Biochemist: Which surface does this 70-residue minibinder cover on its target, an archaeal N-acetyltransferase domain-containing protein?

The target sequence is: MKIRRATMEDFEKLKEIKILSKNEEIKYSNTLNPISENKEIYYFYLKKDLTYKNRGVFIALDDNKVIGIILAQYFKPLVISKYSKKGYISNLYILKSHRRKKIGVKLAEHALKWLKKNNVGHVNLEIHVDNKAALKLYNKLGFKDYTVKLAKEI

The starting binder is: QKTIDEVLEEMDNASPEEREEIAREAYNSLKSPEEKEELIRRAFDFIVQPERELTYNYARIFFKLQKEDQ

Co-folded model of the target and the binder:
């Protein structure tokens, strides 16, 4: 198993895991609209993630099969901030057949290393409260609660 | 004369119908492919929260605009 940054050469073999990742993410959301049947919109976004300098798609490979993916990005904040660059991590997904092998931790560590190499001083992410596995993973990596979103049906 | 970030803030605060038109006016006012890519890149930076509706809406809008431009 190896971990590396993906490029456009990987685009076709990333399509399947991208859709799997999105389908799992929908399970946690009560407020997201269903995804459009036009998968080309997701592929458009993936192409930008693979090509923009400030975005890193990192993949775990087992015998050339993509078994895990994570996205990291950095940007200049919109508001005045004591950080010149902020980072964001999202879209961590491991094939069900390869879970509980610390692949997620290794992908997240690789993403954090890449962000640090790019002079990012503050990294955040958002996890649905019901995603206990991701919460445990990122807590082990030193992430702390930052904000709380609350919702009520009326 | 609006900056990219001002356009994106206006889009974020707009109704879904108005958002596409704001994006269209800004996108079509840019002359080079490089400037258009910078608008898109910065738009995707702006949507850093995992609310998939906003990410999908921006991706849908700019997918449409780039397809029209081709």
């Amino acid at each position: 198993m190896k971990i590396r940054r993906a490029t456009m050469e990987d685009f076709e073999k990333l399509k399947e895991i991208k859709i799997l990742s999105k389908n799992e993410e929908i399970k946690y959301s009560n407020t997201l609209n269903p995804i459009s049947e036009n998968k080309e919109i997701y592929y458009f976004y993936l192409k930008k993630d693979l090509t923009y300098k400030n975005r890193g798609v990192f993949i775990a490979l087992d015998d050339n099969k993509v078994i895990g993916i994570i996205l990291a990005q950095y940007f200049k904040p919109l508001v005045i901030s004591k950080y010149s660059k902020k980072g964001y991590i999202s879209n961590l997904y491991i094939l069900k057949s390869h879970r509980r092998k610390k692949i997620g931790v290794k992908l997240a560590e690789h993403a954090l290393k890449w962000l640090k190499k790019n002079n990012v001083g503050h990294v955040n992410l958002e996890i649905h409260v019901d995603n206990k596995a991701a919460l445990k993973l990122y807590n082990k990596l030193g992430f702390k609660d930052y904000t709380v979103k609350l919702a009520k049906e009326i | 004369q609006k900056t990219i970030d001002e356009v994106l803030e206006e889009m974020d605060n707009a109704s879904p119908e108005e958002r596409e038109e704001i994006a269209r006016e800004a996108y079509n006012s840019l002359k080079s492919p490089e400037e258009k890519e910078e608008l898109i890149r910065r738009a995707f930076d702006f949507i850093v929260q995992p609310e998939r509706e906003l990410t999908y809406n921006y991706a849908r809008i700019f997918f449409k605009l780039q397809k029209e431009d081709q």

Structural biologist: Its third and fourth helices cover a helical face bearing target I41, Y42, F44, Y45 and K48, and extend over strands and loops around Y52, F75, L78 and Y88. All structures and binding outcomes here are computed, not measured. Mutated positions are always the binder's, and the residues they touch are the target's.

Biochemist: We begin with F to W at position 44, T to V at 55, F to L at 63 and Q to S at 66. Binder F44 packs against target F44, Y45 and K48; T55 meets Y45; F63 covers E40, I41 and F44; Q66 hydrogen-bonds to K48. How does affinity change?

Structural biologist: It probably falls sharply, and no reliable complex emerges. All four mutations alter contacts with one helical face, so none can be singled out.

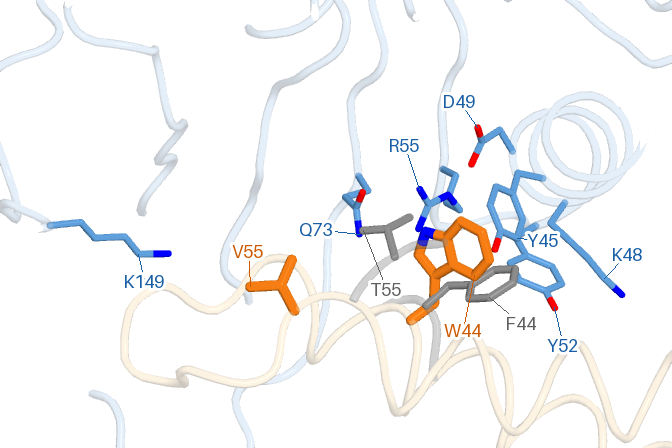
F to W at 44 and T to V at 55 near target Y45, K48 and R55, with old side chains gray, new ones orange and target residues blue. Throughout, dashed lines are the polar contacts of just the one model drawn; a bond that most other predictions lack is treated as absent in the text.

Biochemist: Next come I to V at position 40, R to F at 42 and Q to E at 49. I40 grazes K48 and Y52, R42 hydrogen-bonds to the K76 backbone, and Q49 rests on E126. Tighter or looser?

Structural biologist: Much looser, by prediction, with no dependable placement. An acid beside target E126 could be repelled, though that mutation isn't isolated.

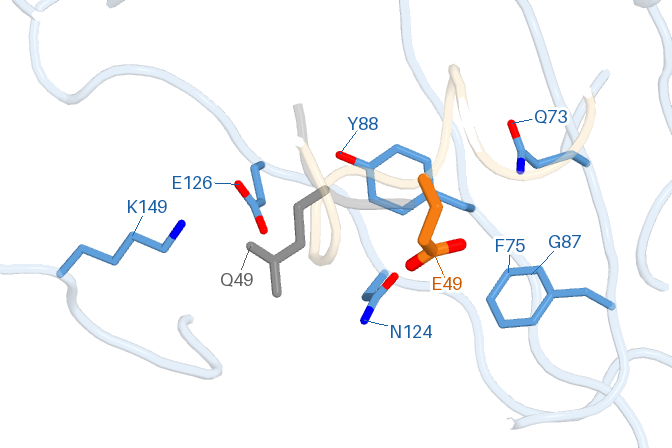
Q to E at 49, with target F75, Y88 and E126.

Biochemist: Would F to M at position 62, whose ring lies against target F44, be preferred?

Structural biologist: No, predicted binding is about equal, so the starting design stays. Methionine only brushes target F44, and the binder shifts: its Q49 gains contact with L78, while its R52 loses a salt bridge to E25. Gains and losses may cancel.

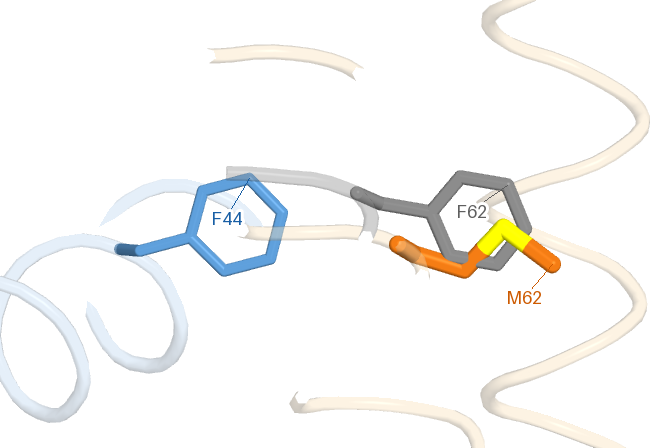
F to M at 62, beside target F44.

Biochemist: Take E to Q at position 37, E to L at 51 and F to N at 62. E37 pairs with K48 and hydrogen-bonds to Y52, E51 skims K149, and F62 meets target F44. Is that deleterious?

Structural biologist: Yes, severely in the prediction, which finds no convincing complex. Removing a salt bridge and an aromatic contact together could explain it.

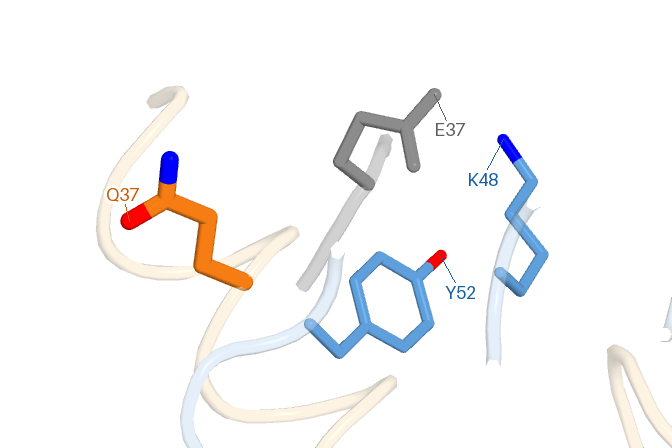
E to Q at 37, with target K48 and Y52.

Biochemist: What about R to V at position 41, P to F at 50, Y to I at 56 and R to W at 60? R41 contacts Y52 and N54, P50 grazes E126, Y56 touches S36, I41 and Y42, and R60 lies on I41.

Structural biologist: Affinity probably drops steeply, and the binder's placement becomes uncertain. With changes spread across the interface, the cause is unresolved.

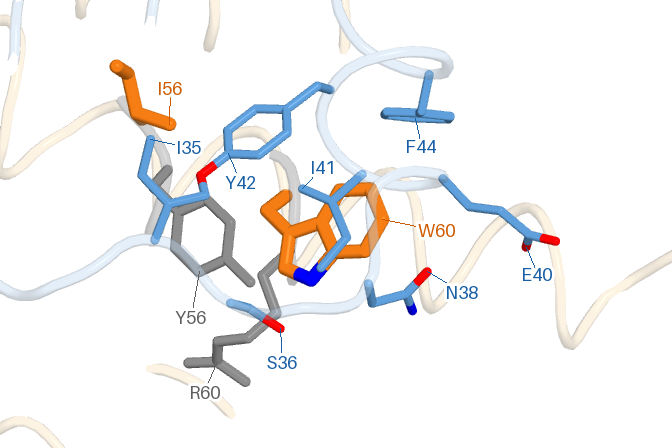
Y to I at 56 and R to W at 60, with target S36, I41 and Y42.

Biochemist: Now D to E at position 45, V to W at 48, E to D at 53 and Y to Q at 56. D45 touches N54 and F75, V48 meets F75 and Y88, E53 skims T31 and L32, and Y56 hydrogen-bonds to S36. Tighter or looser?

Structural biologist: Neither; predicted affinity roughly matches, and we keep the starting design. Binder E45 and W48 both pack against F75, while D53 and Q56 make no lasting contact. The binder shifts, and new backbone hydrogen bonds from its A59 and F63 to target Y45 may compensate.

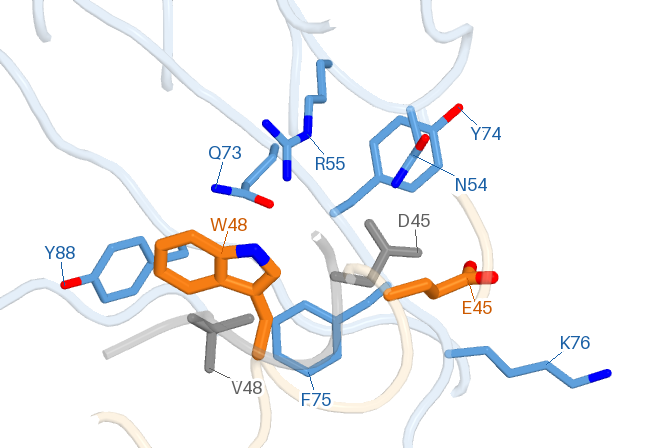
V to W at 48 and D to E at 45, with target N54, F75 and Y88.

Biochemist: Consider R to E at position 42, E to Y at both 51 and 53, and Q to Y at 66. R42 binds the K76 backbone, E51 and E53 graze the target, and Q66 touches F44 and K48. Is this preferred?

Structural biologist: No, the starting design is predicted to bind far better. The variant has no trustworthy pose, leaving the charge reversal and the added rings equally suspect.

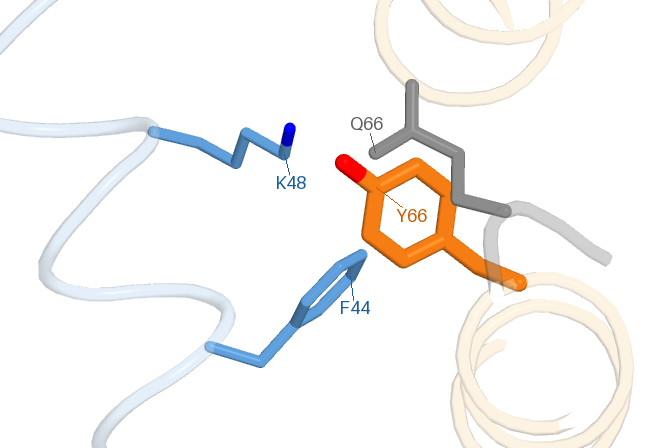
Q to Y at 66, with target F44 and K48.

Biochemist: Is R to F at position 41 deleterious? The arginine packs against Y52 and N54 and hydrogen-bonds to N54.

Structural biologist: No, it is predicted to be advantageous and becomes the best design so far. Binder F41 keeps both packing partners and hydrogen-bonds through its backbone to Y52, although contacts elsewhere with F75, K76 and L78 lapse. A neutral side chain may suit a site flanked by target K53 and R55.

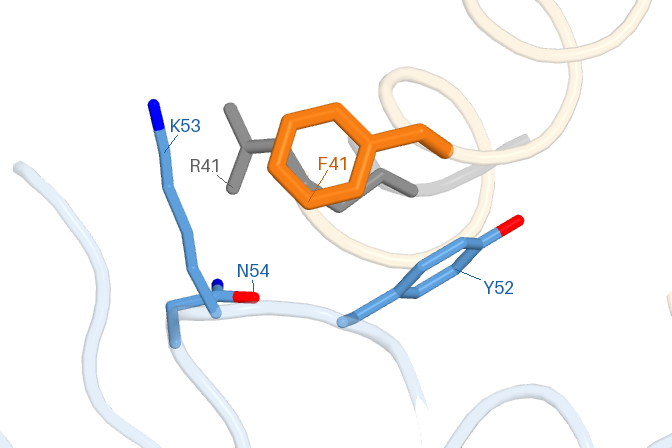
R to F at 41, with target Y52, K53 and N54.

Biochemist: On that background, how do F to Y at position 44, R to K at 60 and F to N at 62 change affinity? Binder F44 nestles among target F44, Y45, K48 and Y52; R60 touches I41, and F62 touches target F44.

Structural biologist: They probably lower it greatly, leaving no credible complex. Adding polar groups at two aromatic contacts might be costly.

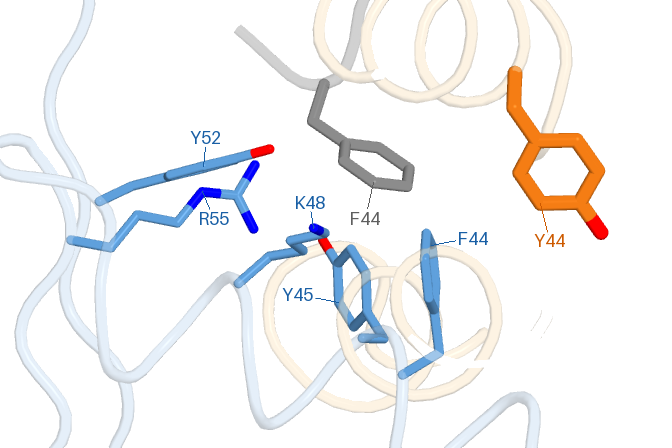
F to Y at 44, with target F44, Y45, K48 and Y52.

Biochemist: Q66 now only brushes target F44 and K48. Is Q to R at position 66 tighter or looser?

Structural biologist: Far looser, as modelled, with no settled placement. This single mutation puts a positive charge near target K48, so repulsion is a reasonable inference.

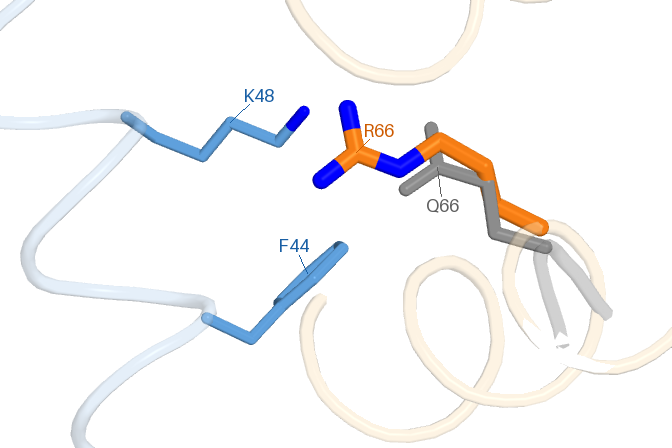
Q to R at 66, with target F44 and K48.

Biochemist: Would you prefer F to Y at position 44, P to L at 50, F to L at 62 and Q to H at 66? Both phenylalanines pack against target F44, P50 grazes Y88, E126 and K149, and Q66 skims K48.

Structural biologist: No, the best design so far is expected to bind much better. No reliable pose remains to show which mutation matters.

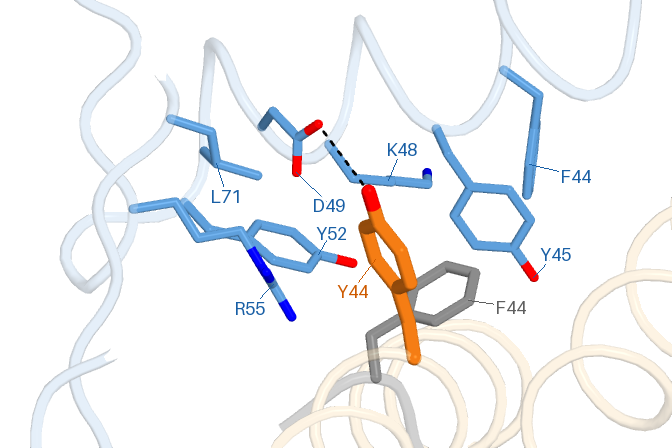
F to Y at 44, with target F44, Y45, Y52 and R55.

Biochemist: Are R to E at position 52, F to R at 62 and F to S at 63 deleterious? R52 pairs with E25 near K22, and both rings cover target F44, with F63 also reaching E40 and I41.

Structural biologist: Yes, strongly so in the prediction, with no convincing complex. Stripping two rings from a hydrophobic patch while reversing a salt bridge offers several possible causes.

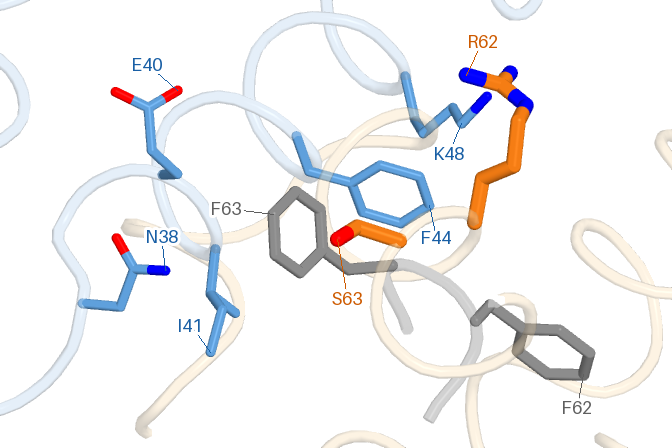
F to S at 63 and F to R at 62, with target E40, I41 and F44.

Biochemist: What does F to W at position 62 do to affinity, given its contact with target F44?

Structural biologist: It probably lowers it drastically, and the binder finds no clear placement. Since methionine is tolerated in the starting design, the bulkier, rigid indole may simply not fit.

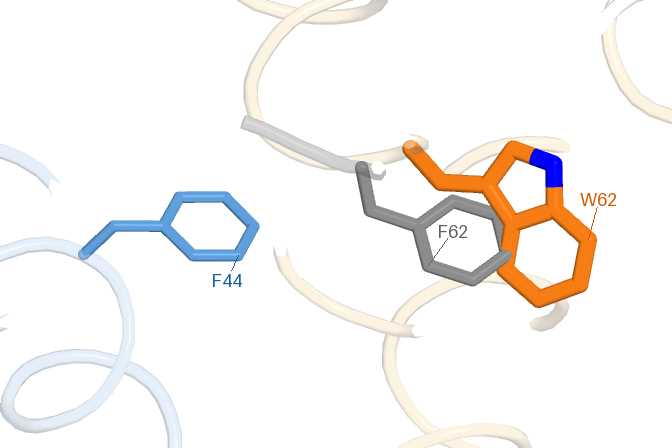
F to W at 62, beside target F44.

Biochemist: Then E to R at position 37, F to N at 44 and A to I at 59. E37 pairs with K48, binder F44 packs against Y45 and its neighbours, and A59 skims I41, F44 and Y45. Tighter or looser?

Structural biologist: Much looser in the prediction, without a dependable pose. Repulsion from K48, lost aromatic packing and crowding could each contribute.

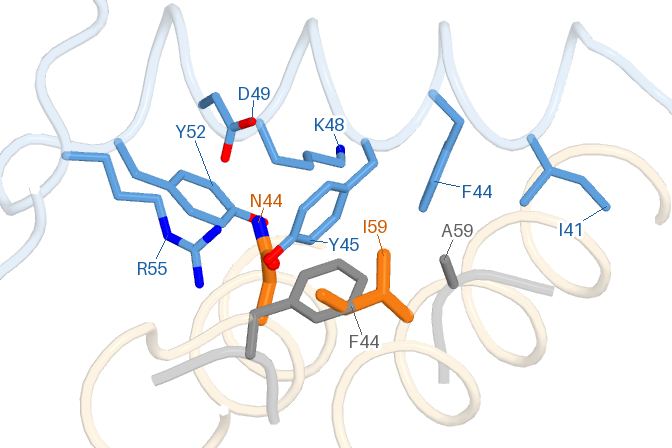
F to N at 44 and A to I at 59, with target I41, F44, Y45 and K48.

Biochemist: Is P to L at position 50 preferred on its own? The proline lightly touches Y88, E126 and K149.

Structural biologist: No, predicted binding is far weaker, with no credible complex. Those faint contacts don't explain it, but this mutation could account for the earlier loss in the group containing it.

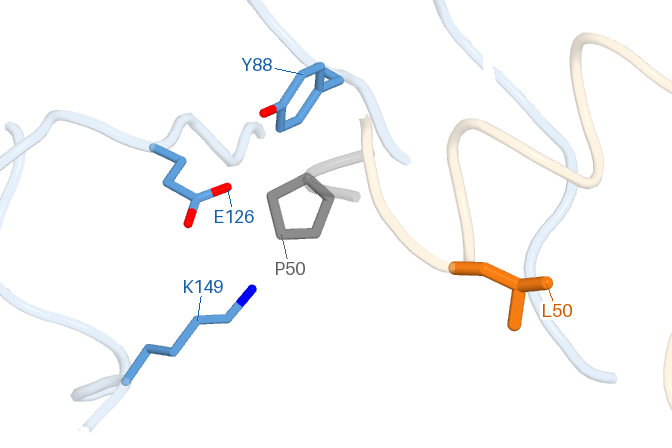
P to L at 50, with target Y88, E126 and K149.

Biochemist: Take N to K at position 13, F to Q at 41, F to Y at 63 and Q to E at 66. N13 makes no lasting contact, F41 meets Y52 and N54, F63 covers E40, I41 and F44, and Q66 grazes F44 and K48. Deleterious?

Structural biologist: No, advantageous by prediction, and this becomes the best design so far. K13 stays clear, Q41 packs against Y52 and hydrogen-bonds to N54, Y63 keeps its partners, and E66 forms a salt bridge with K48. Binder D45 also pairs with R55. The acid at 66 fits the charge argument from arginine, but the credit belongs to the group.

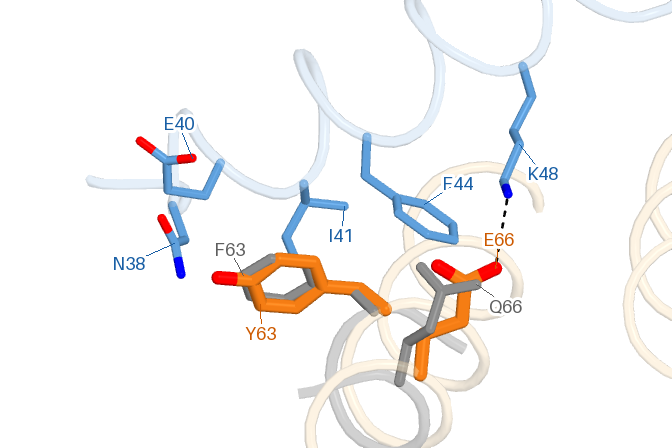
F to Y at 63 and Q to E at 66, with target E40, I41, F44 and K48.

Biochemist: Binder Y56 now packs against target E37, I41 and Y42 and hydrogen-bonds to the N38 backbone. How does Y to F at position 56 change affinity?

Structural biologist: It probably reduces it greatly. The ring still meets I41 and Y42, but the hydrogen bond and the contact with target E37 disappear. The hydroxyl seems important in this pose, though not universally, since the earlier shifted variant tolerates glutamine here.

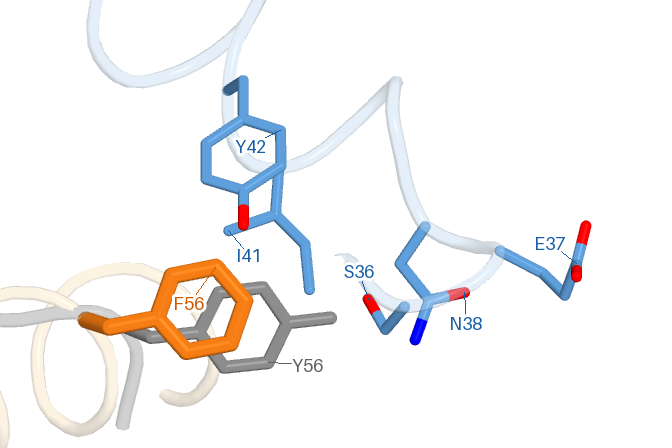
Y to F at 56, with target E37, N38, I41 and Y42.

Biochemist: Is E to R at position 51, where the acid just reaches K149, tighter or looser?

Structural biologist: Far looser, as computed. The arginine has no stable partner; binder R52 gains packing against Y88, while binder F44 loses its backbone hydrogen bond to R55. A positive charge near K149 may be unwelcome, but the contacts hardly explain so large a drop.

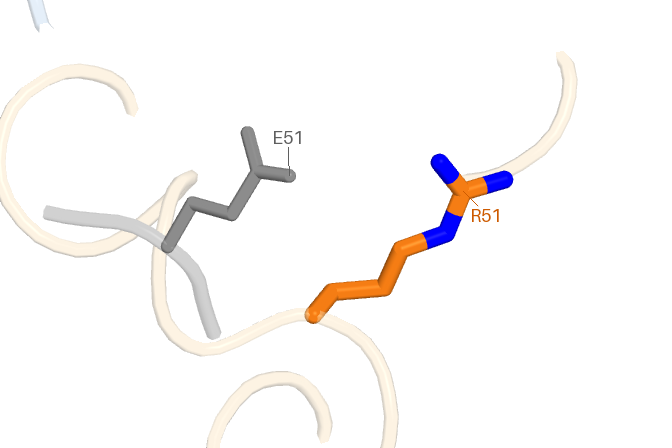
E to R at 51, with no target residue close enough to draw.

Biochemist: Would Q to G at position 1, P to F at 50 and E to N at 51 be preferred? Q1 and P50 have no consistent contact here, and E51 grazes K149.

Structural biologist: Yes, it is predicted to bind far better, and all three carry forward. G1 and N51 hold no contacts, but F50 packs against L78 and V79. Binder Q49 gains packing and a hydrogen bond to the backbone of L78, and binder R52 hydrogen-bonds to Y88. Covering that hydrophobic loop plausibly helps, although F50 isn't isolated and also appears in an earlier group predicted to bind poorly.

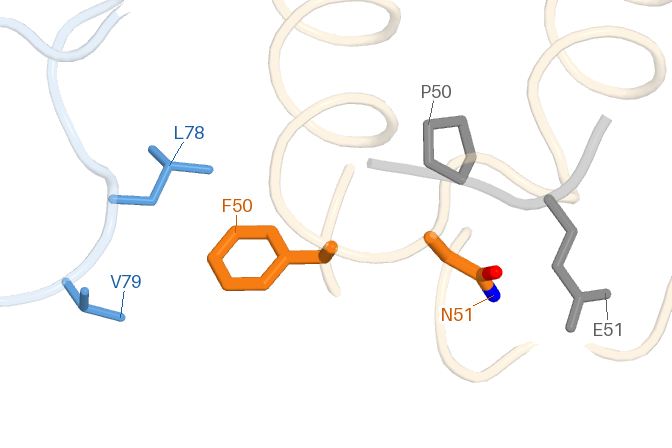
P to F at 50 and E to N at 51, with target L78 and V79.

Biochemist: Which design is best overall?

Structural biologist: That last one, which has a confidently modelled interface and is predicted to bind far better than the start. It carries G1, K13, Q41, F50, N51, Y63 and E66.

Its sequence is: GKTIDEVLEEMDKASPEEREEIAREAYNSLKSPEEKEELIQRAFDFIVQFNRELTYNYARIFYKLEKEDQ

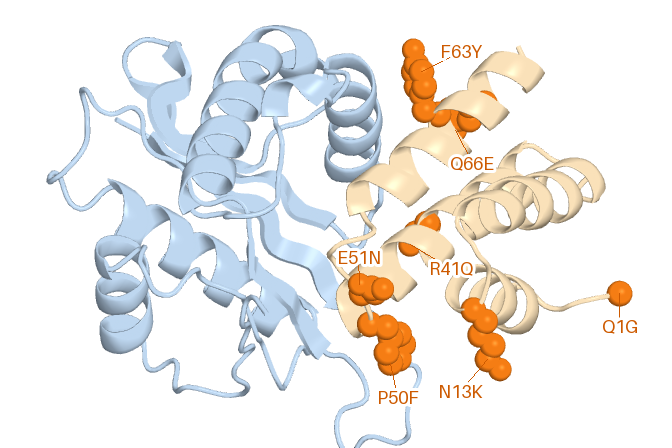
The whole final complex, with the target pale blue, the binder pale orange and side chains that differ from the start as orange spheres.

Biochemist: So what does this target want from a binder?

Structural biologist: The predictions favor aromatic cover for the target's helical face around I41, Y42, F44 and Y45, supplied by binder F44, Y56, F62 and Y63. They favor acids at binder 37 and 66 beside target K48, an acid at 45 beside R55, and a neutral residue at 41 against Y52 and N54. Further along, binder V48 and Q49 cover target F75, binder F46 and F50 cover the L78 loop, and binder R52 meets Y88 and E126. Many of these preferences rest on modelled contacts or grouped mutations. The clearest warnings come from single mutations, each in its own background: avoid arginine at 51 or 66, tryptophan at 62, leucine at 50 and phenylalanine in place of tyrosine at 56.